Stepwise edits to a minibinder against a TetR-type target

Target, an HTH tetR-type domain-containing protein: MTPPRSTLRADAQRNREQLIATAAEAFASGRAISLDAIAKRAGVGNATLYRHFPTREDLVEEVYRDQIRPLREDARTLLATEPPAQALHAWMLRFADWAGERRGICEALVAMSASGRFGTGPVCDEVQQVLAMVLKAGAAAGELRRDIDPTDVGGILAGVLSVAGAPEQRPQLNRMLDFVVDGLRPRY
Binder, the starting minibinder of 93 residues: SRFKKKKLVKIVKKFGVLKEFEKELAFIIKNSKTKAILDNHLASLFDELLYEVHMSGDPDAEDDADDIEEVFEDLVDGDVSEAEDLLDLLRAA

Folding the sequences together gives this model.
């Protein structure tokens, strides 16, 4: 017997939410887990999991979707109190701390960038929008270049974090972000 | 165990992805700076194999997936030498 179409949508939404909740609990444990194990814990079939989340990165981004939003407010605060170039640098460091505490997000951002999908997941989209906001403010103030695609800066940030994201590498991270921000200043 | 790793090698050969899997595993081992980074990359690599197994229509798919998962769990619970041992077995095949 085929259930009503509205029941199938409700079941699909519950399965999606259960997969995200299960993954969030597993990622918080600090131990790497396969998608098969997540589906098993959630009581959801593997085919259903892969339909909702074609890649691991898609699930990782959904897990952290709501946690990224405070970083947008951080950017607004920094822009209200710092010149835009300084605000950009400071925000990138705050994002580095945020990402370093969340299993899998740095790797997901790199994978999204490498596949040309940066900005398509909820975390990547939020990062792109914050970068766009700060770059726009910097251009209006004459501090940052007008010809910069926020997705390029997002890809650079993902790359820098993949190389220098460990806590003991903070001095290297600071130097690399200095170079990035200097490169975004206008040429005269 | 070595026996479990040999079962994984047979599965990888069965699906015709031995060379690709070996190459990716070697890259992950060489380029992961910490165990945590290694394990995240291993999870992605093993998810790709598990996906292929589940999508194959093979009547052994569930048993193969269990065998793959057991190796993944051993790699995560161990140190980098477990992944290096698997790489050696892949290269010998």
């Amino acid at each position: 017997m085929t259930p009503p179409r509205s029941t199938l949508r409700a079941d699909a939404q519950r399965n999606r939410e259960q997969l995200i909740a299960t993954a969030a609990e597993a990622f918080a444990s600090g131990r790497a887990i396969s998608l098969d194990a997540i589906a098993k814990r959630a009581g959801v079939g593997n085919a259903t999991l892969y339909r909702h989340f074609p890649t691991r990165e898609d699930l990782v981004e959904e897990v952290y979707r709501d946690q990224i939003r405070p970083l947008r407010e951080d950017a607004r605060t920094l822009l209200a109190t710092e010149p835009p170039a300084q605000a950009l640098h400071a925000w990138m460091l705050r994002f580095a701390d945020w990402a370093g505490e969340r299993r899998g997000i740095c790797e997901a951002l790199v994978a999204m960038s490498a596949s040309g999908r940066f900005g398509t997941g909820p975390v990547c989209d939020e990062v792109q929008q914050v970068l766009a906001m700060v770059l726009k403010a910097g251009a209006a103030a004459g501090e940052l270049r007008r010809d910069i695609d926020p997705t390029d800066v997002g890809g650079i940030l993902a790359g820098v974090l993949s190389v220098a994201g460990a806590p003991e590498q903070r001095p290297q991270l600071n130097r690399m972000l200095d170079f990035v921000v200097d490169g975004l200043r206008p040429r005269y | 165990s070595r026996f479990k790793k040999k079962k994984l090698v047979k599965i990888v050969k069965k699906f015709g992805v031995l060379k690709e899997f070996e190459k990716e595993l070697a890259f992950i081992i060489k380029n992961s700076k910490t165990k945590a980074i290694l394990d995240n990359h291993l999870a992605s690599l093993f998810d790709e194999l598990l996906y292929e197994v589940h999508m194959s229509g093979d009547p052994d798919a569930e048993d193969d997936a269990d065998d793959i998962e057991e190796v993944f769990e051993d790699l995560v619970d161990g140190d980098v030498s477990e992944a290096e041992d698997l790489l050696d077995l892949l290269r010998a095949a």

Proteins of the TetR family are typically transcription regulators that grip DNA through a helix-turn-helix. The site used here joins three stretches of the target: a loop and helices running from Gly30 to Arg56, a patch from Gly100 to Glu107, and a further patch from Leu161 to Gln169. It mixes charge (Arg31, Arg56, Arg102, Arg103, Asp36, Glu107) with greasy or aromatic surface (Ala32, Ile33, Leu35, Tyr50).

The binder meets this site mainly with its helices 3 and 4. On helix 3, Asp47 forms a salt bridge with the target's Arg56 and hydrogen-bonds to the backbone of its Leu35, while Tyr51, His54 and Met55 lie against its Tyr50. On helix 4, Phe72 covers the target's Ala32, Ile33 and Ser34, and Glu73 and Asp77 pair with its Arg31.

Every structure and every outcome below is computed, not measured, and may be mistaken. Each step edits the running best, which changes only when a step improves on it.

Step 1 is D47Y. The binder's Asp47, on helix 3, holds the target's Arg56 by a salt bridge and its Leu35 by packing and a backbone hydrogen bond. How would D47Y change the binder's engagement with the target?
Result: It is predicted to weaken engagement severely, and the running best stays as it was. The model no longer places the binder with any confidence, so no new contacts can be read. A likely reason is that tyrosine carries no negative charge to answer Arg56.

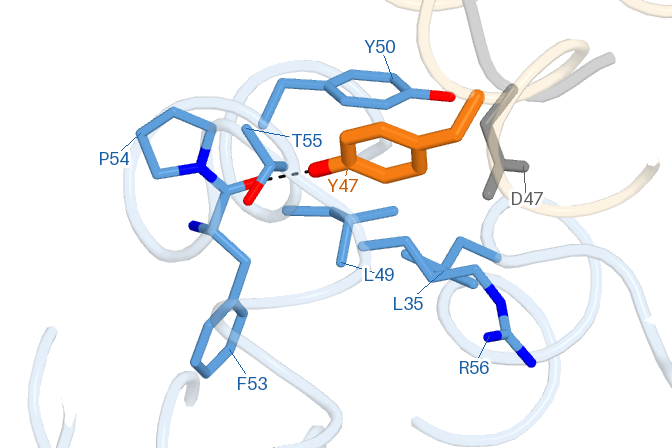
Close-up of D47Y, with the old side chain gray, the new one orange and the target's residues blue, among them Leu35, Tyr50 and Arg56. In every panel, a dashed line is a polar contact in that particular model; the text follows the consensus of the predictions, so the two can differ.

Step 2 is I37A/E69A/F72M. In the binder, Ile37 only grazes the target's Glu107, Glu69 hydrogen-bonds to its Ser34, and Phe72 covers its Ala32, Ile33 and Ser34. Is binding to the target going down after these three edits?
Result: Yes, by a wide margin, according to the prediction, and the edits are not kept. Met72 still covers the same three residues, but Ala69 has only a faint touch on Ser34, Ala37 has no lasting contact, and the binder's Glu73 loses its salt bridge with Arg31. Alanine cannot replace glutamate's hydrogen bond, which may be part of the loss, though the three edits cannot be separated.

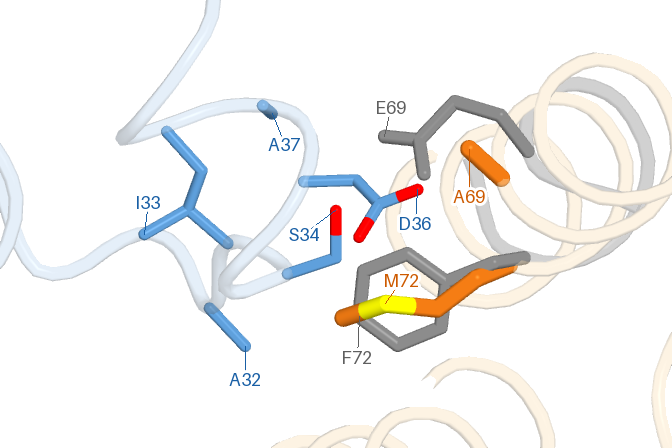
Close-up of F72M and E69A, with the target's Ala32, Ile33, Ser34 and Asp36.

Step 3 is D39E/D47P/D77E. The binder's Asp39 lightly touches the target's Ala32, Asp47 has the Arg56 and Leu35 contacts described above, and Asp77 forms a salt bridge with Arg31. In short, what is the expected effect of the three together on binding?
Result: They are expected to diminish it greatly, and the running best is unchanged. Again the model finds no pose it trusts. Two of the edits keep their negative charge, whereas D47P removes one, so position 47 is the natural suspect, but this step does not prove it.

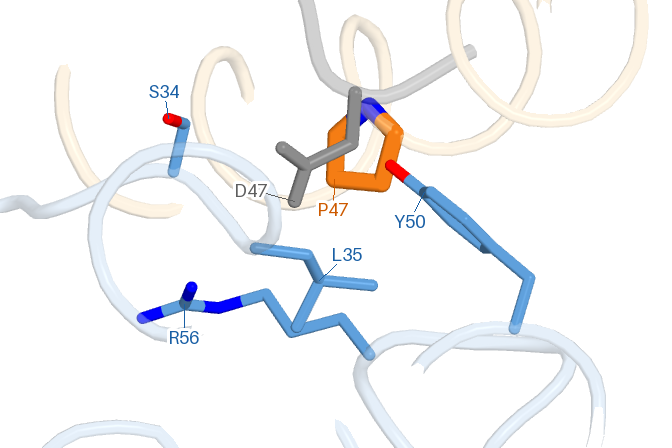
Close-up of D47P, with the target's Ser34, Leu35, Tyr50 and Arg56.

Step 4 is A36W/E48S/E62N. The binder's Ala36, near the start of helix 3, just reaches the target's Arg103, while Glu48 and Glu62 have no lasting contact with the target. Would dropping this variant from the panel mean missing a better binder?
Result: Yes, keep it; it is predicted to bind better. All three edits are carried forward into the running best. Trp36 now packs against Arg103, while Ser48 and Asn62 still touch nothing steadily. A broad aromatic ring probably covers the arginine better than a methyl group can, though the other two edits may also contribute.

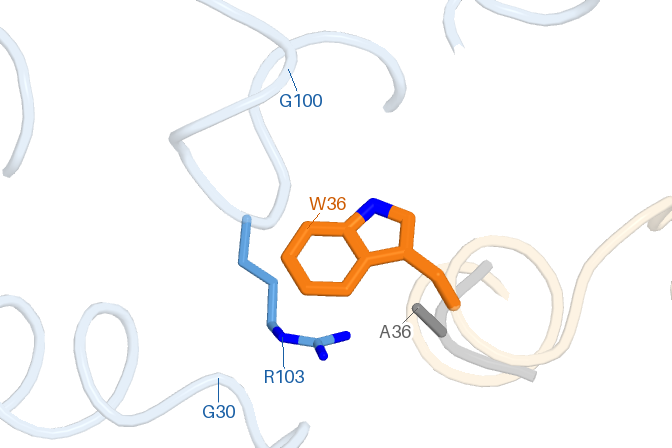
Close-up of A36W, with the target's Gly30, Gly100 and Arg103.

Step 5 is A43L/V76I/D77S. The binder's Ala43 packs on the target's Arg56, Val76 packs on Arg31, and Asp77 forms a salt bridge with Arg31. Is this variant a gain or a loss for binding?
Result: Seemingly a loss, by the model's estimate, so the running best stands. Leu43 reaches Ala32 and Ile33 as well as Arg56, and Ile76 adds Ala32, yet Ser77 has only a hydrogen bond to Arg31. The binder's His54 also leaves Tyr50, and its Glu69 comes near the like-charged Asp36. Giving up the negative charge at 77 may outweigh the added greasy contact, but the edits came as a group.

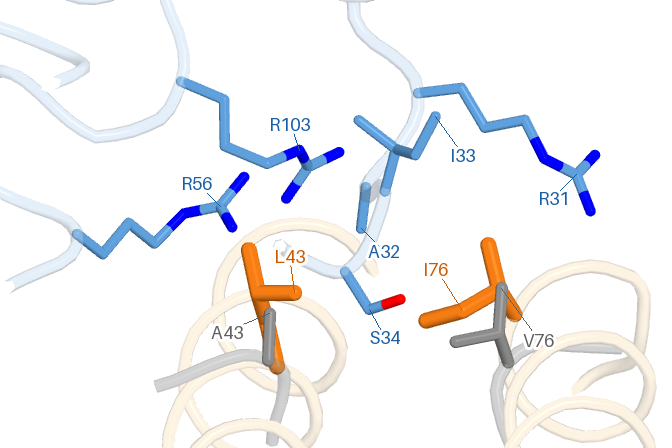
Close-up of A43L and V76I, with the target's Arg31, Ala32, Ile33 and Arg56.

Step 6 is D66N. The binder's Asp66, on helix 4, lies at the rim and makes slight contact with the target's Lys40. How would this edit change the binder's engagement?
Result: It is predicted to leave engagement about unchanged, so the edit is not adopted. Asn66 has no lasting contact with the target. The neutral side chain gives up an attraction to lysine that was probably weak from the start.

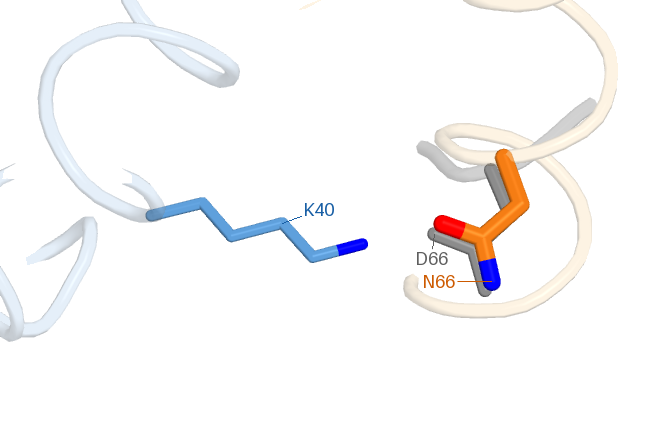
Close-up of D66N, with the target's Lys40.

Step 7 is D39E/D47P/Y51L. The binder's Asp39 lightly touches the target's Ala32 and Arg103, Asp47 keeps its Arg56 and Leu35 contacts, and Tyr51 stacks against Tyr50. Does binding go down with these edits?
Result: Yes, the prediction is a steep drop, and nothing is carried forward. The model has no trustworthy pose. D39E and D47P also appeared together in step 3, with the same outcome; losing the charge at 47 is the likelier cause, and the share of Y51L stays unknown.

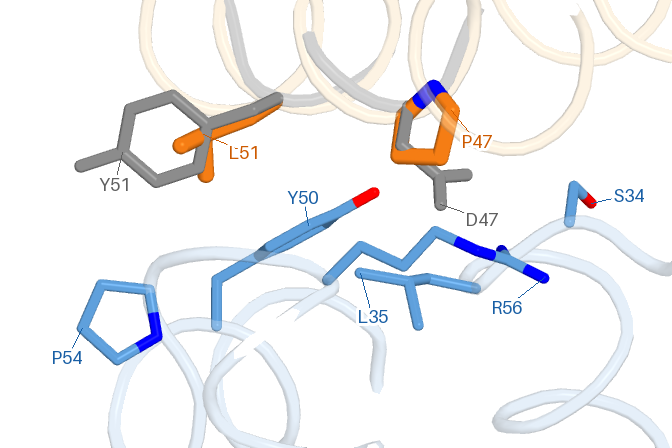
Close-up of D47P and Y51L, the variant laid onto the earlier design's pose, with the target's Leu35, Tyr50 and Arg56.

Step 8 is N40G. The binder's Asn40, on helix 3, hydrogen-bonds to the target's Arg103 and Glu107 and packs on Glu107. What is the expected effect of this single edit on binding?
Result: It is expected to enhance binding, and N40G joins the running best. Gly40 itself has only slight contact with Arg103 and Glu107. Elsewhere in the binder, Thr34 now packs on Ala166, the backbone of Trp36 hydrogen-bonds to Arg103, and Asp47 also packs on Ser34. The smaller residue may let its neighbors settle closer, but the contacts do not settle the matter.

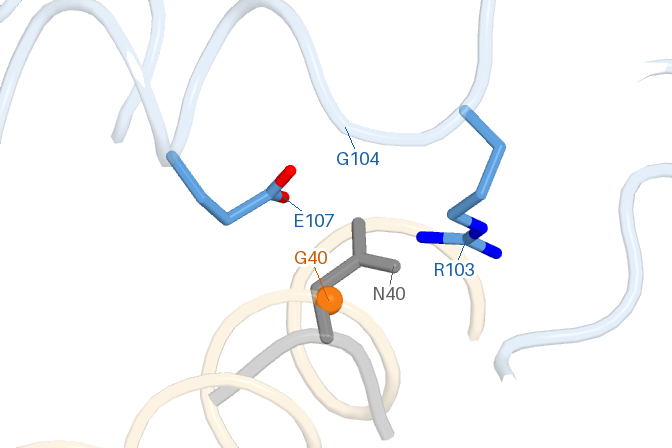
Close-up of N40G, with the target's Arg103, Gly104 and Glu107.

Step 9 is H54F. The binder's His54 hydrogen-bonds to the target's Asp36 and Asn46 and packs on Asn46 and Tyr50. Would leaving H54F out mean missing a better binder?
Result: No, it can be dropped; it is predicted to bind about the same. Phe54 packs on Asn46 only, and phenylalanine's side chain cannot hydrogen-bond. The binder's Asp47 loses its packing on Ser34, while its Asp66 gains a salt bridge with Lys40, which perhaps offsets part of the loss.

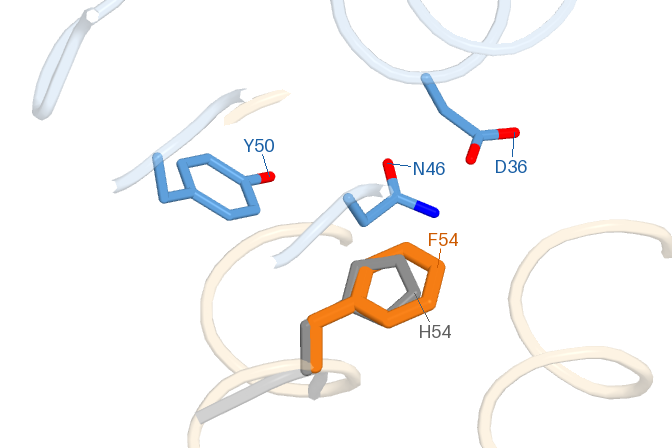
Close-up of H54F, with the target's Asp36, Asn46 and Tyr50.

Step 10 is I37D/H41Q/M55T. The binder's Ile37 and His41 make slight contact around the target's Glu107 and Ser162, Ile37 also near Leu161, and Met55 packs on Tyr50. Is this variant a gain or a loss?
Result: Seemingly neither; the model calls it a wash, and the running best stays. Asp37 and Gln41 still graze Glu107, Thr55 has no steady contact, and the binder's Thr34 leaves Ala166. The first two positions had little contact to lose, but why losing Met55's packing costs nothing is not clear from the contacts.

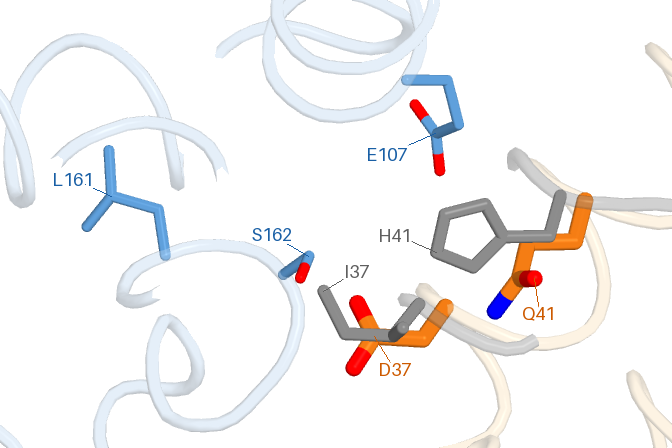
Close-up of I37D and H41Q, with the target's Glu107, Leu161 and Ser162.

Step 11 is N31S. The binder's Asn31, on helix 2, has no steady contact with the target. How would the edit change engagement?
Result: It is predicted to leave engagement much as it was, and it is not adopted. Ser31 gains no more than a slight touch on Val163. One small polar residue replaces another at the edge of the site, so little change is unsurprising.

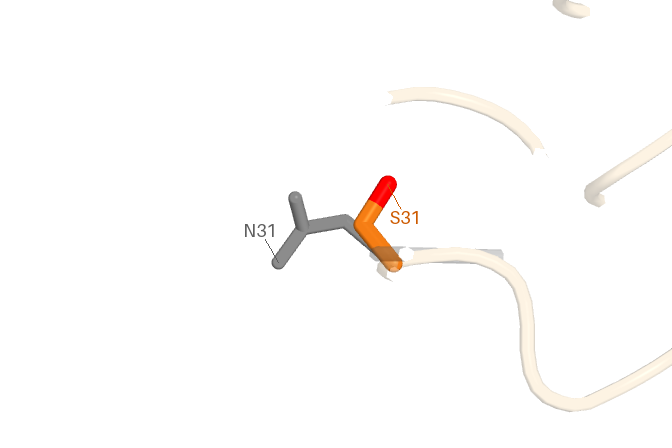
Close-up of N31S, where no target residue is close enough to be drawn.

Step 12 is D39Q. The binder's Asp39 lightly touches the target's Ala32 and Arg103. Does binding go down after this edit?
Result: No, it is predicted to stay level, and the running best is kept. Gln39 hydrogen-bonds to the backbone of Ala32 and to Arg103, yet no improvement follows. Perhaps the new bonds only make up for the lost negative charge near an arginine.

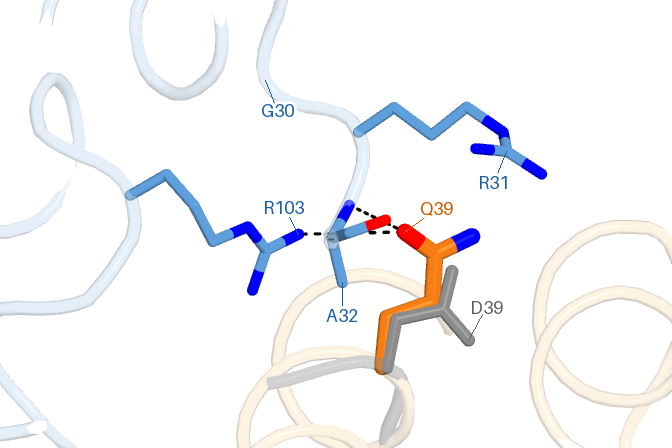
Close-up of D39Q, with the target's Gly30, Arg31, Ala32 and Arg103.

Step 13 is G40Y. The binder's Gly40, brought in at step 8, has slight contact with the target's Arg103 and Glu107. What is the expected effect on binding?
Result: It is expected to diminish binding, so glycine stays. Tyr40 makes many contacts of its own: it packs on Arg56, Gly104 and Glu107 and hydrogen-bonds to Glu57. But the binder's Trp36 shifts to Gly104 and Glu107, losing Gly30 and its backbone hydrogen bond to Arg103, and Thr34 leaves Ala166. The bulk at 40 probably disturbs these neighbors.

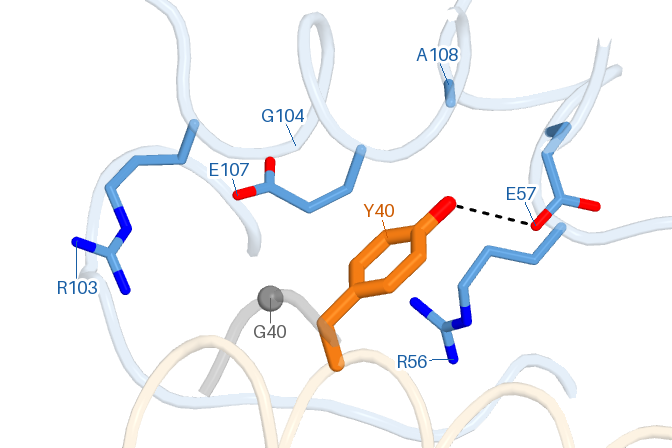
Close-up of G40Y, with the target's Arg56, Glu57, Gly104 and Glu107.

Step 14 is D47Y, the edit of step 1, now made in the improved background. The binder's Asp47 packs on the target's Ser34 and Leu35, hydrogen-bonds to the backbone of Leu35 and forms a salt bridge with Arg56. Would dropping D47Y mean missing a better binder?
Result: No, drop it; binding is predicted to fall sharply, and the running best remains. The confident pose is lost once more. The loss of negative charge opposite Arg56 again seems the simplest explanation, and the earlier gains do not rescue it.

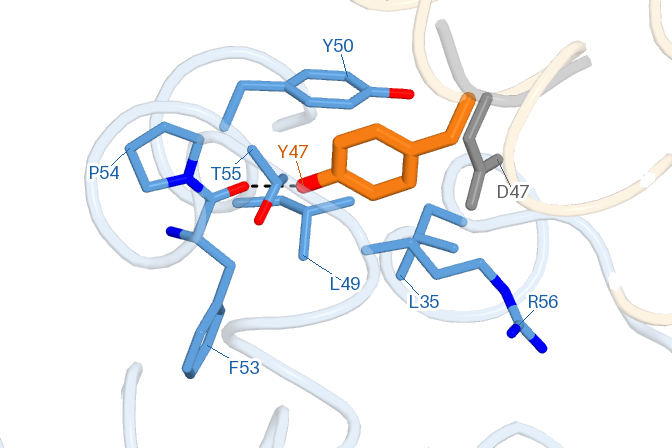
Close-up of D47Y in the improved background, with the target's Leu35, Tyr50, Pro54 and Arg56.

Step 15 is E73D. The binder's Glu73, on helix 4, forms a salt bridge with the target's Arg31. Is the variant a gain or a loss for binding?
Result: Seemingly neither, in the model's view, so glutamate is kept. Asp73 still forms the salt bridge with Arg31. The side chain is shorter, but the charge is the same, which probably explains the level result.

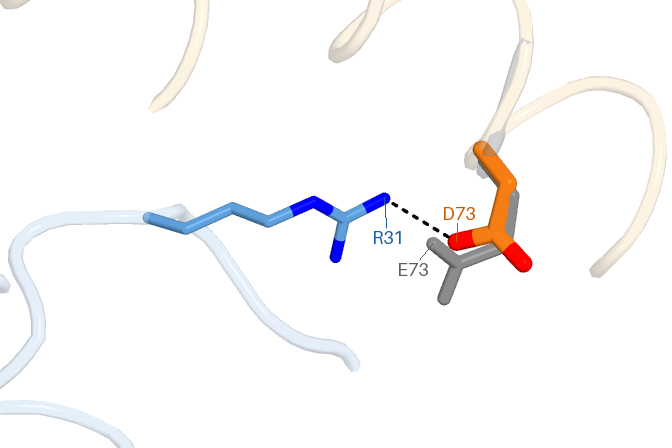
Close-up of E73D, with the target's Arg31.

Step 16 is W36F/S44N/E73T. The binder's Trp36 packs on the target's Gly30, Arg102 and Arg103, with a backbone hydrogen bond to Arg103; Ser44 lightly touches Arg56 and Glu107; Glu73 pairs with Arg31. How would these edits change engagement?
Result: They are predicted to weaken it, and the running best is kept. Phe36 holds Arg103 but loses Gly30 and Arg102, Asn44 gains a hydrogen bond to Arg56, and Thr73 only grazes Arg31. The binder's Thr34 also leaves Ala166. A smaller ring and a missing charge could both contribute, and this step cannot divide the blame.

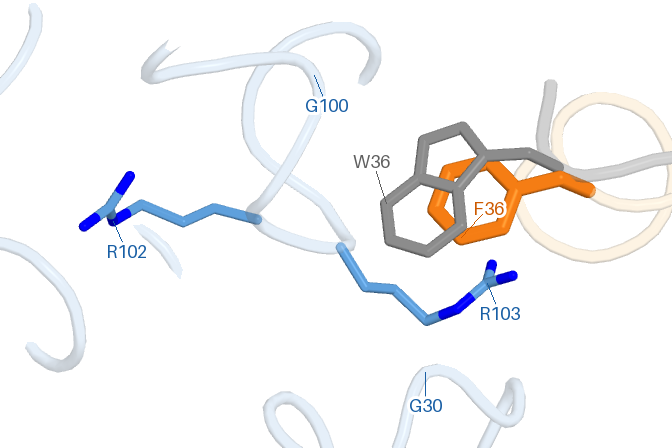
Close-up of W36F, with the target's Gly30, Gly100, Arg102 and Arg103.

The overall best is therefore the design from step 8: the starting binder with A36W/E48S/E62N and N40G, predicted to bind better than the start.
Final design: SRFKKKKLVKIVKKFGVLKEFEKELAFIIKNSKTKWILDGHLASLFDSLLYEVHMSGDPDANDDADDIEEVFEDLVDGDVSEAEDLLDLLRAA

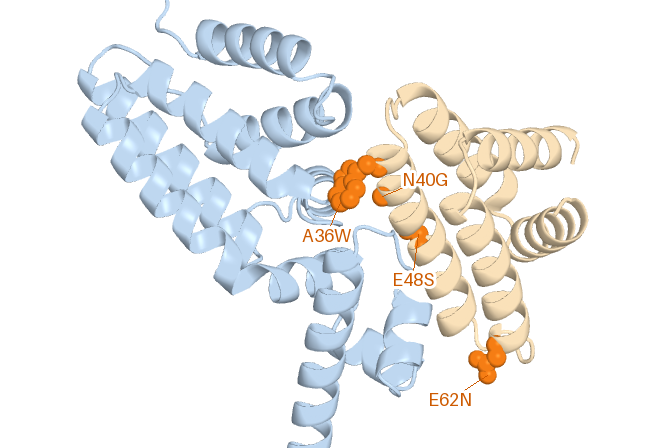
The whole final complex, target pale blue and binder pale orange, with the side chains that differ from the start as orange spheres.

What does this target want from a binder? The predictions favor, above all, an aspartate at 47, facing the target's Arg56 and Leu35. Tyrosine alone fails there in two backgrounds, and proline fails in both groups that contain it. At 36 they favor a broad aromatic, best as tryptophan, over Gly30, Arg102 and Arg103, although every test of that position came with other edits. At 40 they favor a small residue: glycine does better than asparagine, and tyrosine does worse than glycine, despite its many contacts.

On helix 4, negative charge suits the target's Arg31. At 73, aspartate serves as well as glutamate, while the groups that remove the charge at 73 or 77 do worse. Glu69 and Phe72, which meet the loop around Ser34, are also best left alone, though they were only tested together. Positions 31, 39, 54 and 66 each accept the single change tried, so they offer room to adjust other properties. What to avoid is losing charge opposite the arginines, or adding bulk that pushes good neighbors out of place.